The target was a DUF4830 domain-containing protein from Exiguobacterium.

Target sequence: MWKRIGIIVCALLLAACSNESEQPAPTLEADAKVAKAYLEEQGYDVVSYEGDRTLSFEKADLLELPTRSTWEVQTTPPDAYIGRDIRQEHFIVRNHPLGQANVFVMMVDGEIIGGTSFPDSAEPLVGSAYSLDGKTAEELHPDYMEWRSEWEAKYSE

Starting minibinder sequence: NKLKKYLKALIKYLKKKLQEIEENGGSQKIYNKYLDAYQVAKEDLKKVDNEDDDVIYERLKKALDKLPEPVDDAFYDQQ

Predicted structure:
Amino acid sequence: MWKRIGIIVCALLLAACSNESEQPAPTLEADAKVAKAYLEEQGYDVVSYEGDRTLSFEKADLLELPTRSTWEVQTTPPDAYIGRDIRQEHFIVRNHPLGQANVFVMMVDGEIIGGTSFPDSAEPLVGSAYSLDGKTAEELHPDYMEWRSEWEAKYSE
Amino acid sequence: NKLKKYLKALIKYLKKKLQEIEENGGSQKIYNKYLDAYQVAKEDLKKVDNEDDDVIYERLKKALDKLPEPVDDAFYDQQ
Repeated sequence: MWKRIGIIVCALLLAACSNESEQPAPTLEADAKVAKAYLEEQGYDVVSYEGDRTLSFEKADLLELPTRSTWEVQTTPPDAYIGRDIRQEHFIVRNHPLGQANVFVMMVDGEIIGGTSFPDSAEPLVGSAYSLDGKTAEELHPDYMEWRSEWEAKYSE
Repeated sequence: NKLKKYLKALIKYLKKKLQEIEENGGSQKIYNKYLDAYQVAKEDLKKVDNEDDDVIYERLKKALDKLPEPVDDAFYDQQ
């Protein structure tokens, strides 16, 4: 603790070599670059990078909000990711199906596994995540009520 | 451990906020801010035995500062 205070002051005095404020951890920067390239490949215009988060969930979380709504809009099943660390890379984009949108790119081990989005606007929308490309769970799942019932049966234990 | 107990109470509070927005309708932008804070609090609880409290608090504070309202610690005093 006390050594870090002295080191910080010395680092500031050596500012000629310092880039720390603009230098994220190498893994985080690599994931952000991969996610940005993916979004641009989809045709979205990346306006800004808003940061990252690491998240995890347990099986029981899939039965209730908020984890249920996140995974209901993924094409990849949640089964392989229960208990695992998932990185979310957050961007503001334009030319998205929702217009200007917040997008959250979900990644494991440098690979994109899915994501969510919501409009970056003052217009209110009701309660649930959209898929990365702006679709609702009902749009993604034919006969959503039957699909939802099977979801609940599958993750009940 | 006081931090672990606080995190458990905070997670319960944040989950209730998320469920209230789903039940009553509301801004998805606000919903996702509470969602982010909820996810951070769960990550912190998972790591509370393995990380310094300062790391836990810093990560949590960044997420809580983005909420539309300050988190009132009254829920914690119910213990």

All structures and effects on binding described here came from computation, not experiment.

With the starting design as the template, phenylalanine in place of Ser27 kept predicted affinity near baseline. The serine, in a binder loop, had no lasting contact with the target, whereas the new ring rested against target Ala122. That contact and new hydrogen bonds elsewhere brought no net benefit, so the edit was dropped.

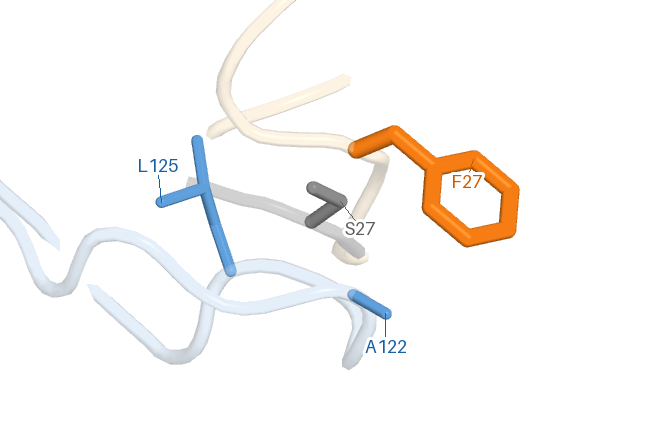
Phenylalanine (orange) in place of binder Ser27 (gray), with target Ala122 and Leu125 in blue. The close-ups each come from a single predicted structure, whose polar contacts are dashed; the discussion ignores those that don't recur across predictions.

When tyrosine in place of Leu18 and histidine in place of Asp36 were introduced, the predicted verdict was severe impairment. Leu18, on the binder's first helix, had lain against target Pro66, and Asp36, on the second, had formed a salt bridge with target Arg53. The mutant could not be placed reliably; crowding or lost charge may have been responsible.

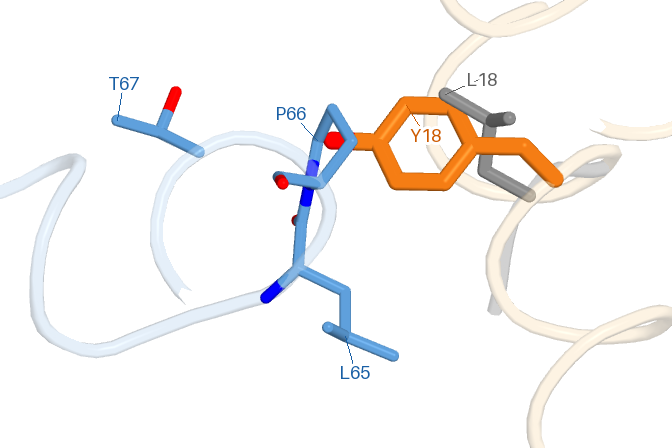
Tyrosine in place of Leu18, overlaid on the template's pose, with target Leu65, Pro66 and Thr67.

With methionine in place of Gln19 and tyrosine in place of Lys46, binding was predicted to weaken greatly. Binder Gln19 had only grazed the target, but Lys46 had paired with target Asp85 and hydrogen-bonded to the backbone of Gly83. No dependable binding mode emerged, plausibly because tyrosine lacks the positive charge, though neither edit was tested alone.

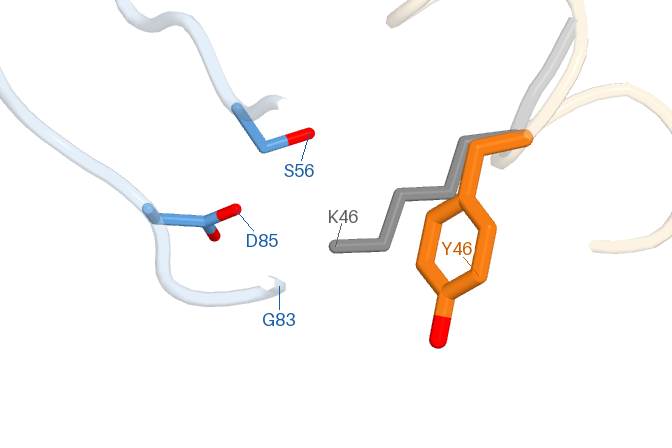
Tyrosine in place of Lys46, overlaid on the template's pose, with target Ser56, Gly83 and Asp85.

The mutant with phenylalanine in place of both Lys29 and Tyr31 was expected to grip less tightly. On the binder's second helix, Lys29 had formed a salt bridge with target Asp120, while Tyr31 had brushed target Pro66, Ser69 and Gly127. A charge and a hydroxyl disappeared together, and the uncertain structure could not show which mattered.

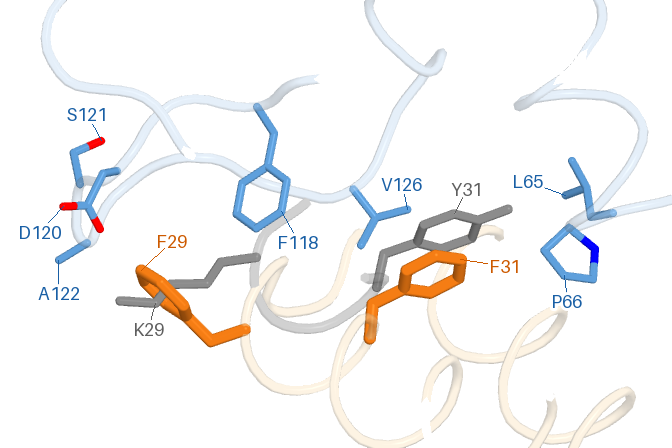
Phenylalanine in place of Lys29 and Tyr31, with target residues including Pro66, Phe118 and Asp120.

The next edit was glycine in place of Leu35, and the modelled hold was far looser. This leucine had packed against target Pro66, and without it the binder found no convincing position. Glycine offers no hydrophobic side chain and tends to destabilize helices, so both packing and helix shape may have suffered.

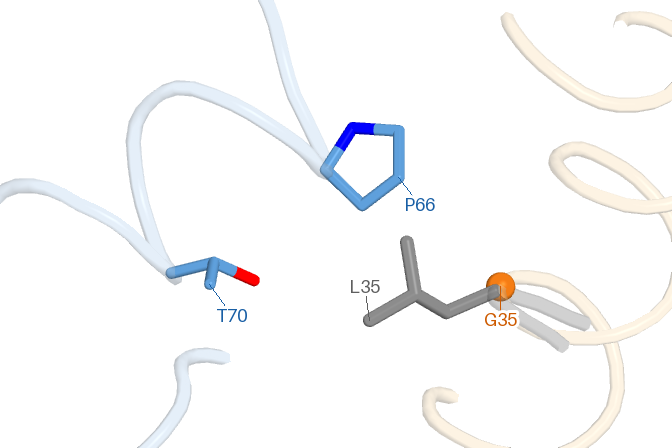
Glycine in place of Leu35, with target Pro66 and Thr70.

Against the template, valine in place of Lys29 with asparagine in place of Tyr38 sharply lowered predicted affinity. The edits removed the charge facing target Asp120 and an aromatic ring lying on target Pro66. A small polar amide probably covers proline poorly, but the mutant's placement was unreliable and valine may have contributed.

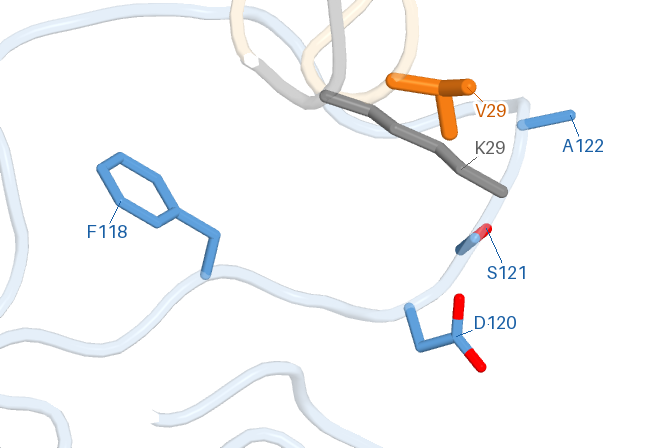
Valine in place of Lys29, with target Phe118, Asp120, Ser121 and Ala122.

For methionine in place of Ser27 and histidine in place of Tyr38, the computed verdict was impairment, and the bound arrangement was unclear. Since binder position 27 had already tolerated a large residue, the likelier cause was the smaller, more polar ring facing target Pro66, although the pairing left this unproven.

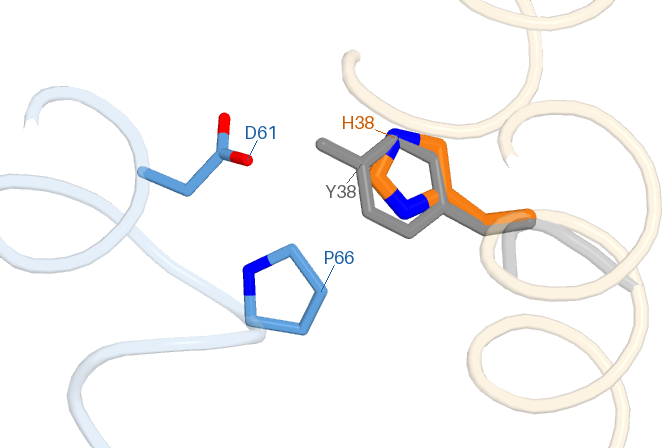
Histidine in place of Tyr38, overlaid on the template's pose, with target Asp61 and Pro66.

With aspartate in place of Glu22 and threonine in place of Lys29, binding was predicted to stay about the same. The shorter acid, on the first helix, kept glutamate's contact with target Leu65 and added Val126. Threonine made no stable contact, suggesting that the salt bridge to target Asp120 was dispensable. The starting design remained the template.

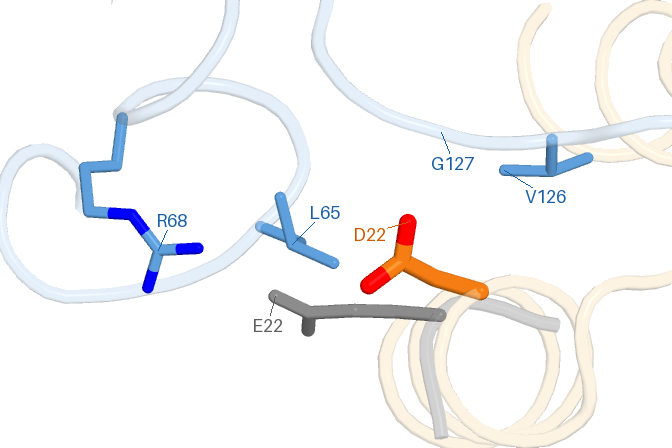
Aspartate in place of Glu22, with target Leu65, Arg68, Val126 and Gly127.

The mutant carrying phenylalanine in place of Tyr31 and glutamate in place of Asp36 was modelled to grip far less tightly. Tyr31 had met the target only lightly, and glutamate retained the charge that had paired with target Arg53, so the old contacts did not explain the loss. No trustworthy new pose was available. Both mutants lacking the Tyr31 hydroxyl had fared poorly, but neither isolated it.

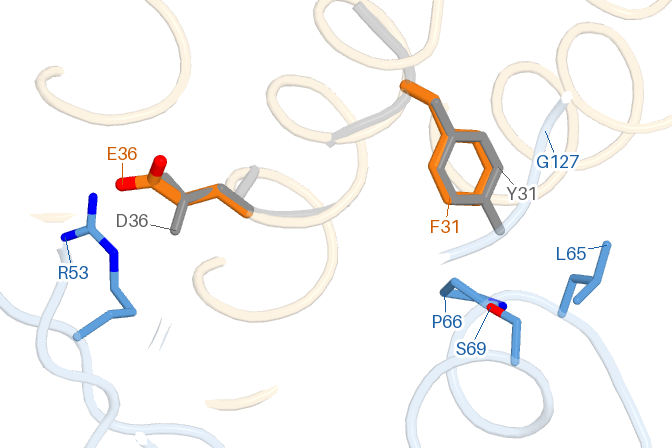
Phenylalanine in place of Tyr31 and glutamate in place of Asp36, overlaid on the template's pose, with target residues including Arg53, Pro66 and Ser69.

Next came lysine in place of Gln28, and the predicted hold was much tighter. Sitting early in the second helix, lysine preserved glutamine's packing against target Phe118 and Leu125 and added a hydrogen bond to the Gly127 backbone. Its long hydrocarbon stem and amine tip apparently suited a greasy patch beside a backbone carbonyl.

Elsewhere, binder Glu22 gained a hydrogen bond to target Ser69, and target Arg53 exchanged its salt bridge with binder Asp36 for contacts with binder Asn32 and Leu35. This mutant became the template.

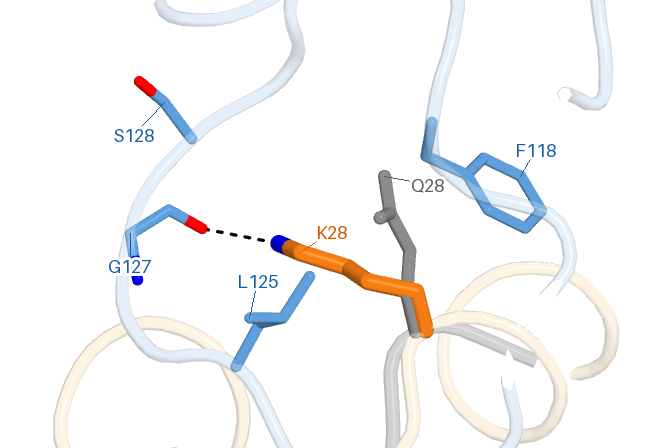
Lysine in place of Gln28, with the old binder overlaid on the new pose beside target Phe118, Leu125, Gly127 and Ser128.

Relative to that template, glutamine in place of both Lys29 and Glu43 raised predicted affinity. Lys29 had by then only skimmed target Phe118 and Ser121; glutamine was similarly glancing but also approached Asn102, Pro119 and Asp120. Binder position 43 leaned on target Thr54 before and after. These small differences did not explain the gain, and both edits were carried forward.

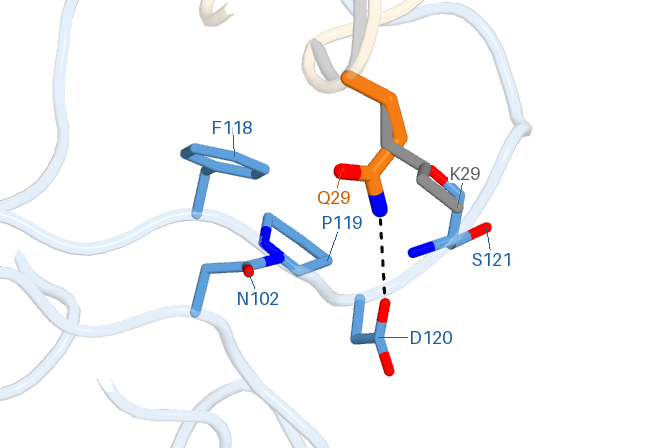
Glutamine in place of Lys29, with target Asn102 and Phe118 through Ser121.

With histidine in place of Lys15 and tyrosine in place of Asn24, the prediction was impaired binding. Histidine still touched target Glu64 and hydrogen-bonded to it and to the Leu65 backbone, but lysine's salt bridge to Glu64 was gone, as was binder Gln19's bond to that backbone. Position 24 remained barely in reach of target Val126. The lost charge pair was a plausible cause.

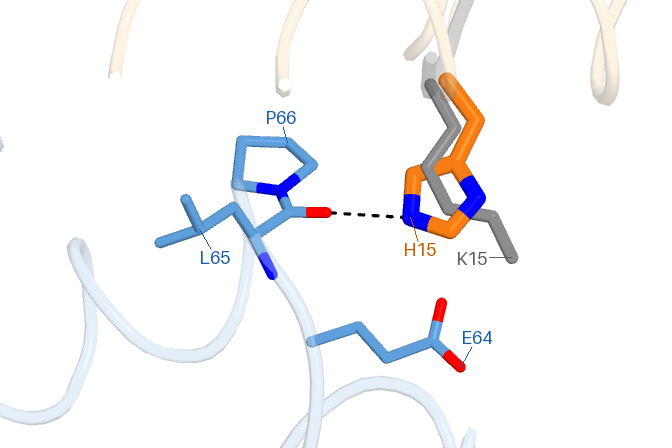
Histidine in place of Lys15, with target Glu64, Leu65 and Pro66.

When glutamine was introduced in place of both Leu18 and Glu22, computed binding weakened drastically. In the template, Leu18 covered target Pro66, while Glu22 lay against target Leu65, hydrogen-bonded to Ser69 and Ser128, and met Gly127 backbone to backbone. The mutant had no well-defined position, perhaps because it gave up both a hydrophobic contact and a charged hydrogen-bond acceptor.

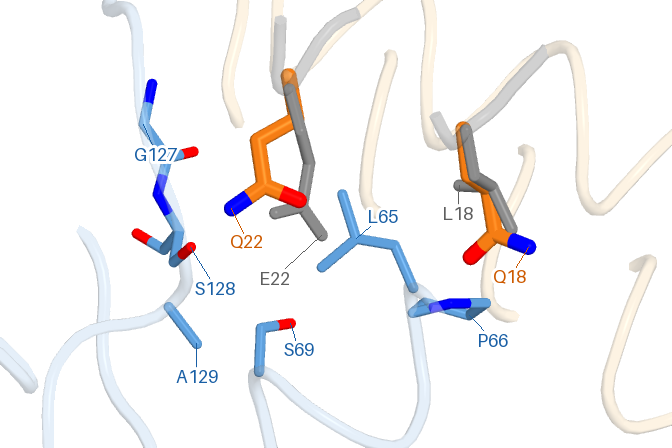
Glutamine in place of Leu18 and Glu22, overlaid on the template's pose, with target residues including Pro66, Ser69 and Ser128.

The mutant with arginine in place of Glu22 and valine in place of Gly26 had a weaker predicted grip. Arginine still reached target Leu65 and Gly127 but lacked the bonds to the serines, while valine kept the loop's backbone bond to target Leu125. Binder Leu35 also lost contact with target Arg53, and gains elsewhere did not compensate. The charge reversal or strain in the loop could have been responsible.

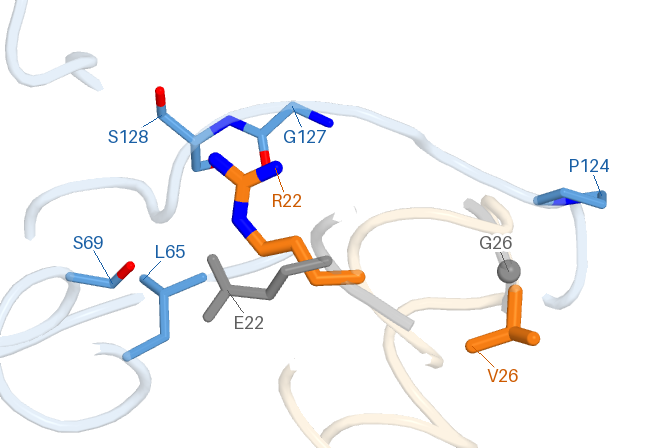
Arginine in place of Glu22 and valine in place of Gly26, with the old binder overlaid on the new pose beside target residues including Leu65, Pro124 and Gly127.

Lysine in place of Glu22 was then tried alone, and the expected hold was far looser. The binder could no longer be positioned with confidence. This isolated edit suggested that the site around target Ser69 and Ser128 preferred an acidic hydrogen-bond acceptor to a positively charged donor.

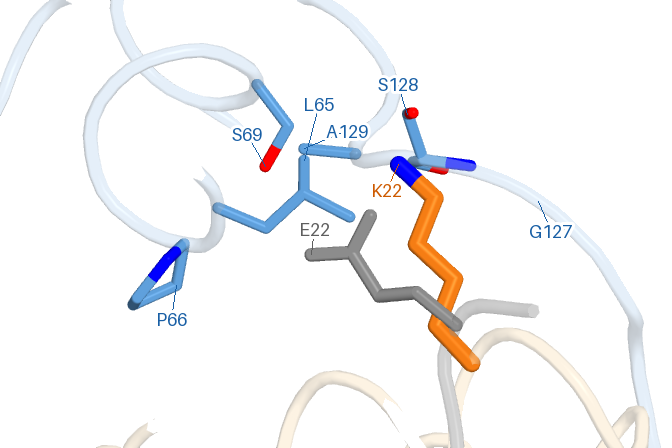
Lysine in place of Glu22, overlaid on the template's pose, with target residues including Leu65, Ser69 and Ser128.

Compared with the template, leucine in place of both Glu22 and Ser27 greatly lowered predicted affinity. Leu22 kept the packing against target Leu65 but none of glutamate's hydrogen bonds, and the binder shifted on the target. Leu27 settled against target Pro124, which serine had only brushed, and binder Lys47 paired with target Asp85. Hydrophobic contact seemed a poor substitute for the polar bonds at position 22.

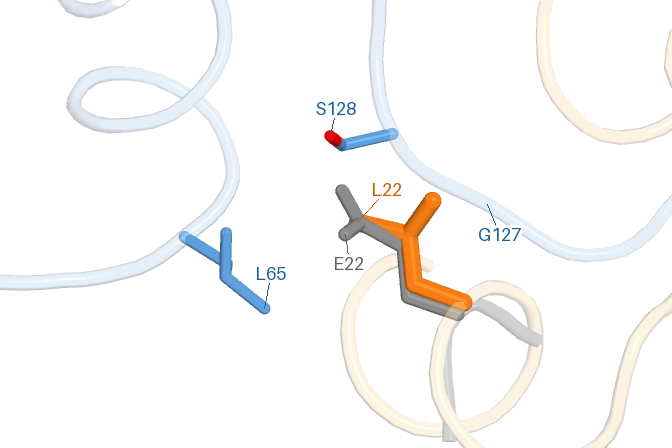
Leucine in place of Glu22, with the old binder overlaid on the new pose beside target Leu65, Gly127 and Ser128.

For valine in place of Asn32 and glutamate in place of Asp36, the predicted verdict was improvement. Valine gave up asparagine's hydrogen bond to target Arg53, kept its packing against Phe104 and Phe118, and added Asn102. Where aspartate had scarcely reached target Arg53, the longer glutamate formed a salt bridge, also hydrogen-bonding to target His90 and packing against it and Phe104. Among changes elsewhere, binder Glu22 lost its bond to target Ser69.

The edits may have cooperated, with valine suiting the aromatic patch and glutamate taking over the arginine. The same glutamate had fared badly with another partner edit on the starting design, so context probably mattered. Both edits were kept.

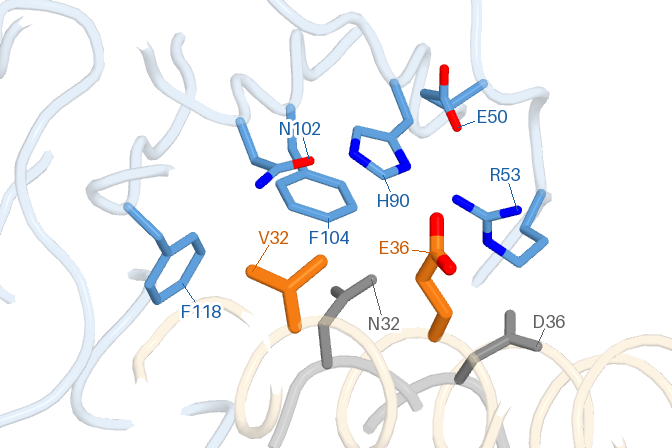
Valine in place of Asn32 and glutamate in place of Asp36, with target residues including Arg53, His90, Phe104 and Phe118.

That mutant was the best design overall, carrying Lys28, Gln29, Val32, Glu36 and Gln43, and was predicted to bind far better than the start.

Final sequence: NKLKKYLKALIKYLKKKLQEIEENGGSKQIYVKYLEAYQVAKQDLKKVDNEDDDVIYERLKKALDKLPEPVDDAFYDQQ

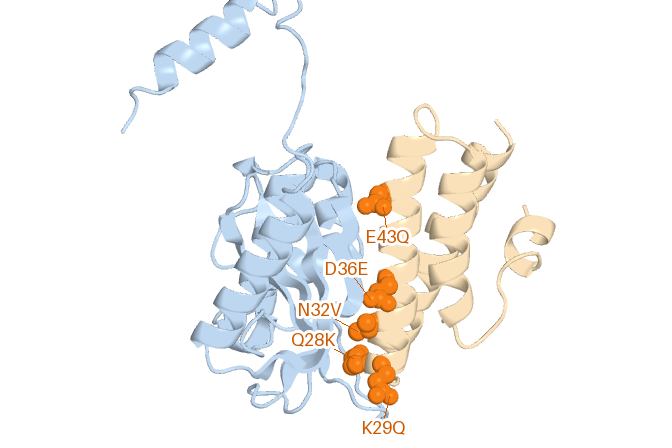
The final complex, with the target pale blue, the binder pale orange and side chains that differ from the start as orange spheres.

The predictions favored a binder that surrounded target Pro66 with hydrophobic side chains, supplied by Leu18, Leu35 and Tyr38, although only Leu35 was tested alone. The clearest gain came from lysine at binder position 28, which combined packing near target Leu125 with a hydrogen bond to the Gly127 backbone. Binder position 22 did best with an acid. A small hydrophobic residue at 32 together with a long acid at 36 suited the target's Phe104, Phe118 and Arg53, and neutral glutamines at binder positions 29 and 43 were favored as a pair. Around these, binder Lys15, Lys42 and Lys46 met target Glu64, Asp61 and Asp85, respectively.

The predictions argued against glycine at binder position 35 and lysine at 22. Less directly, through paired edits, they disfavored other non-acidic residues at 22, replacing Leu18, Tyr31 or Tyr38, and removing the charge of Lys15 or Lys46. Extra hydrophobic bulk at loop position 27 brought no predicted benefit.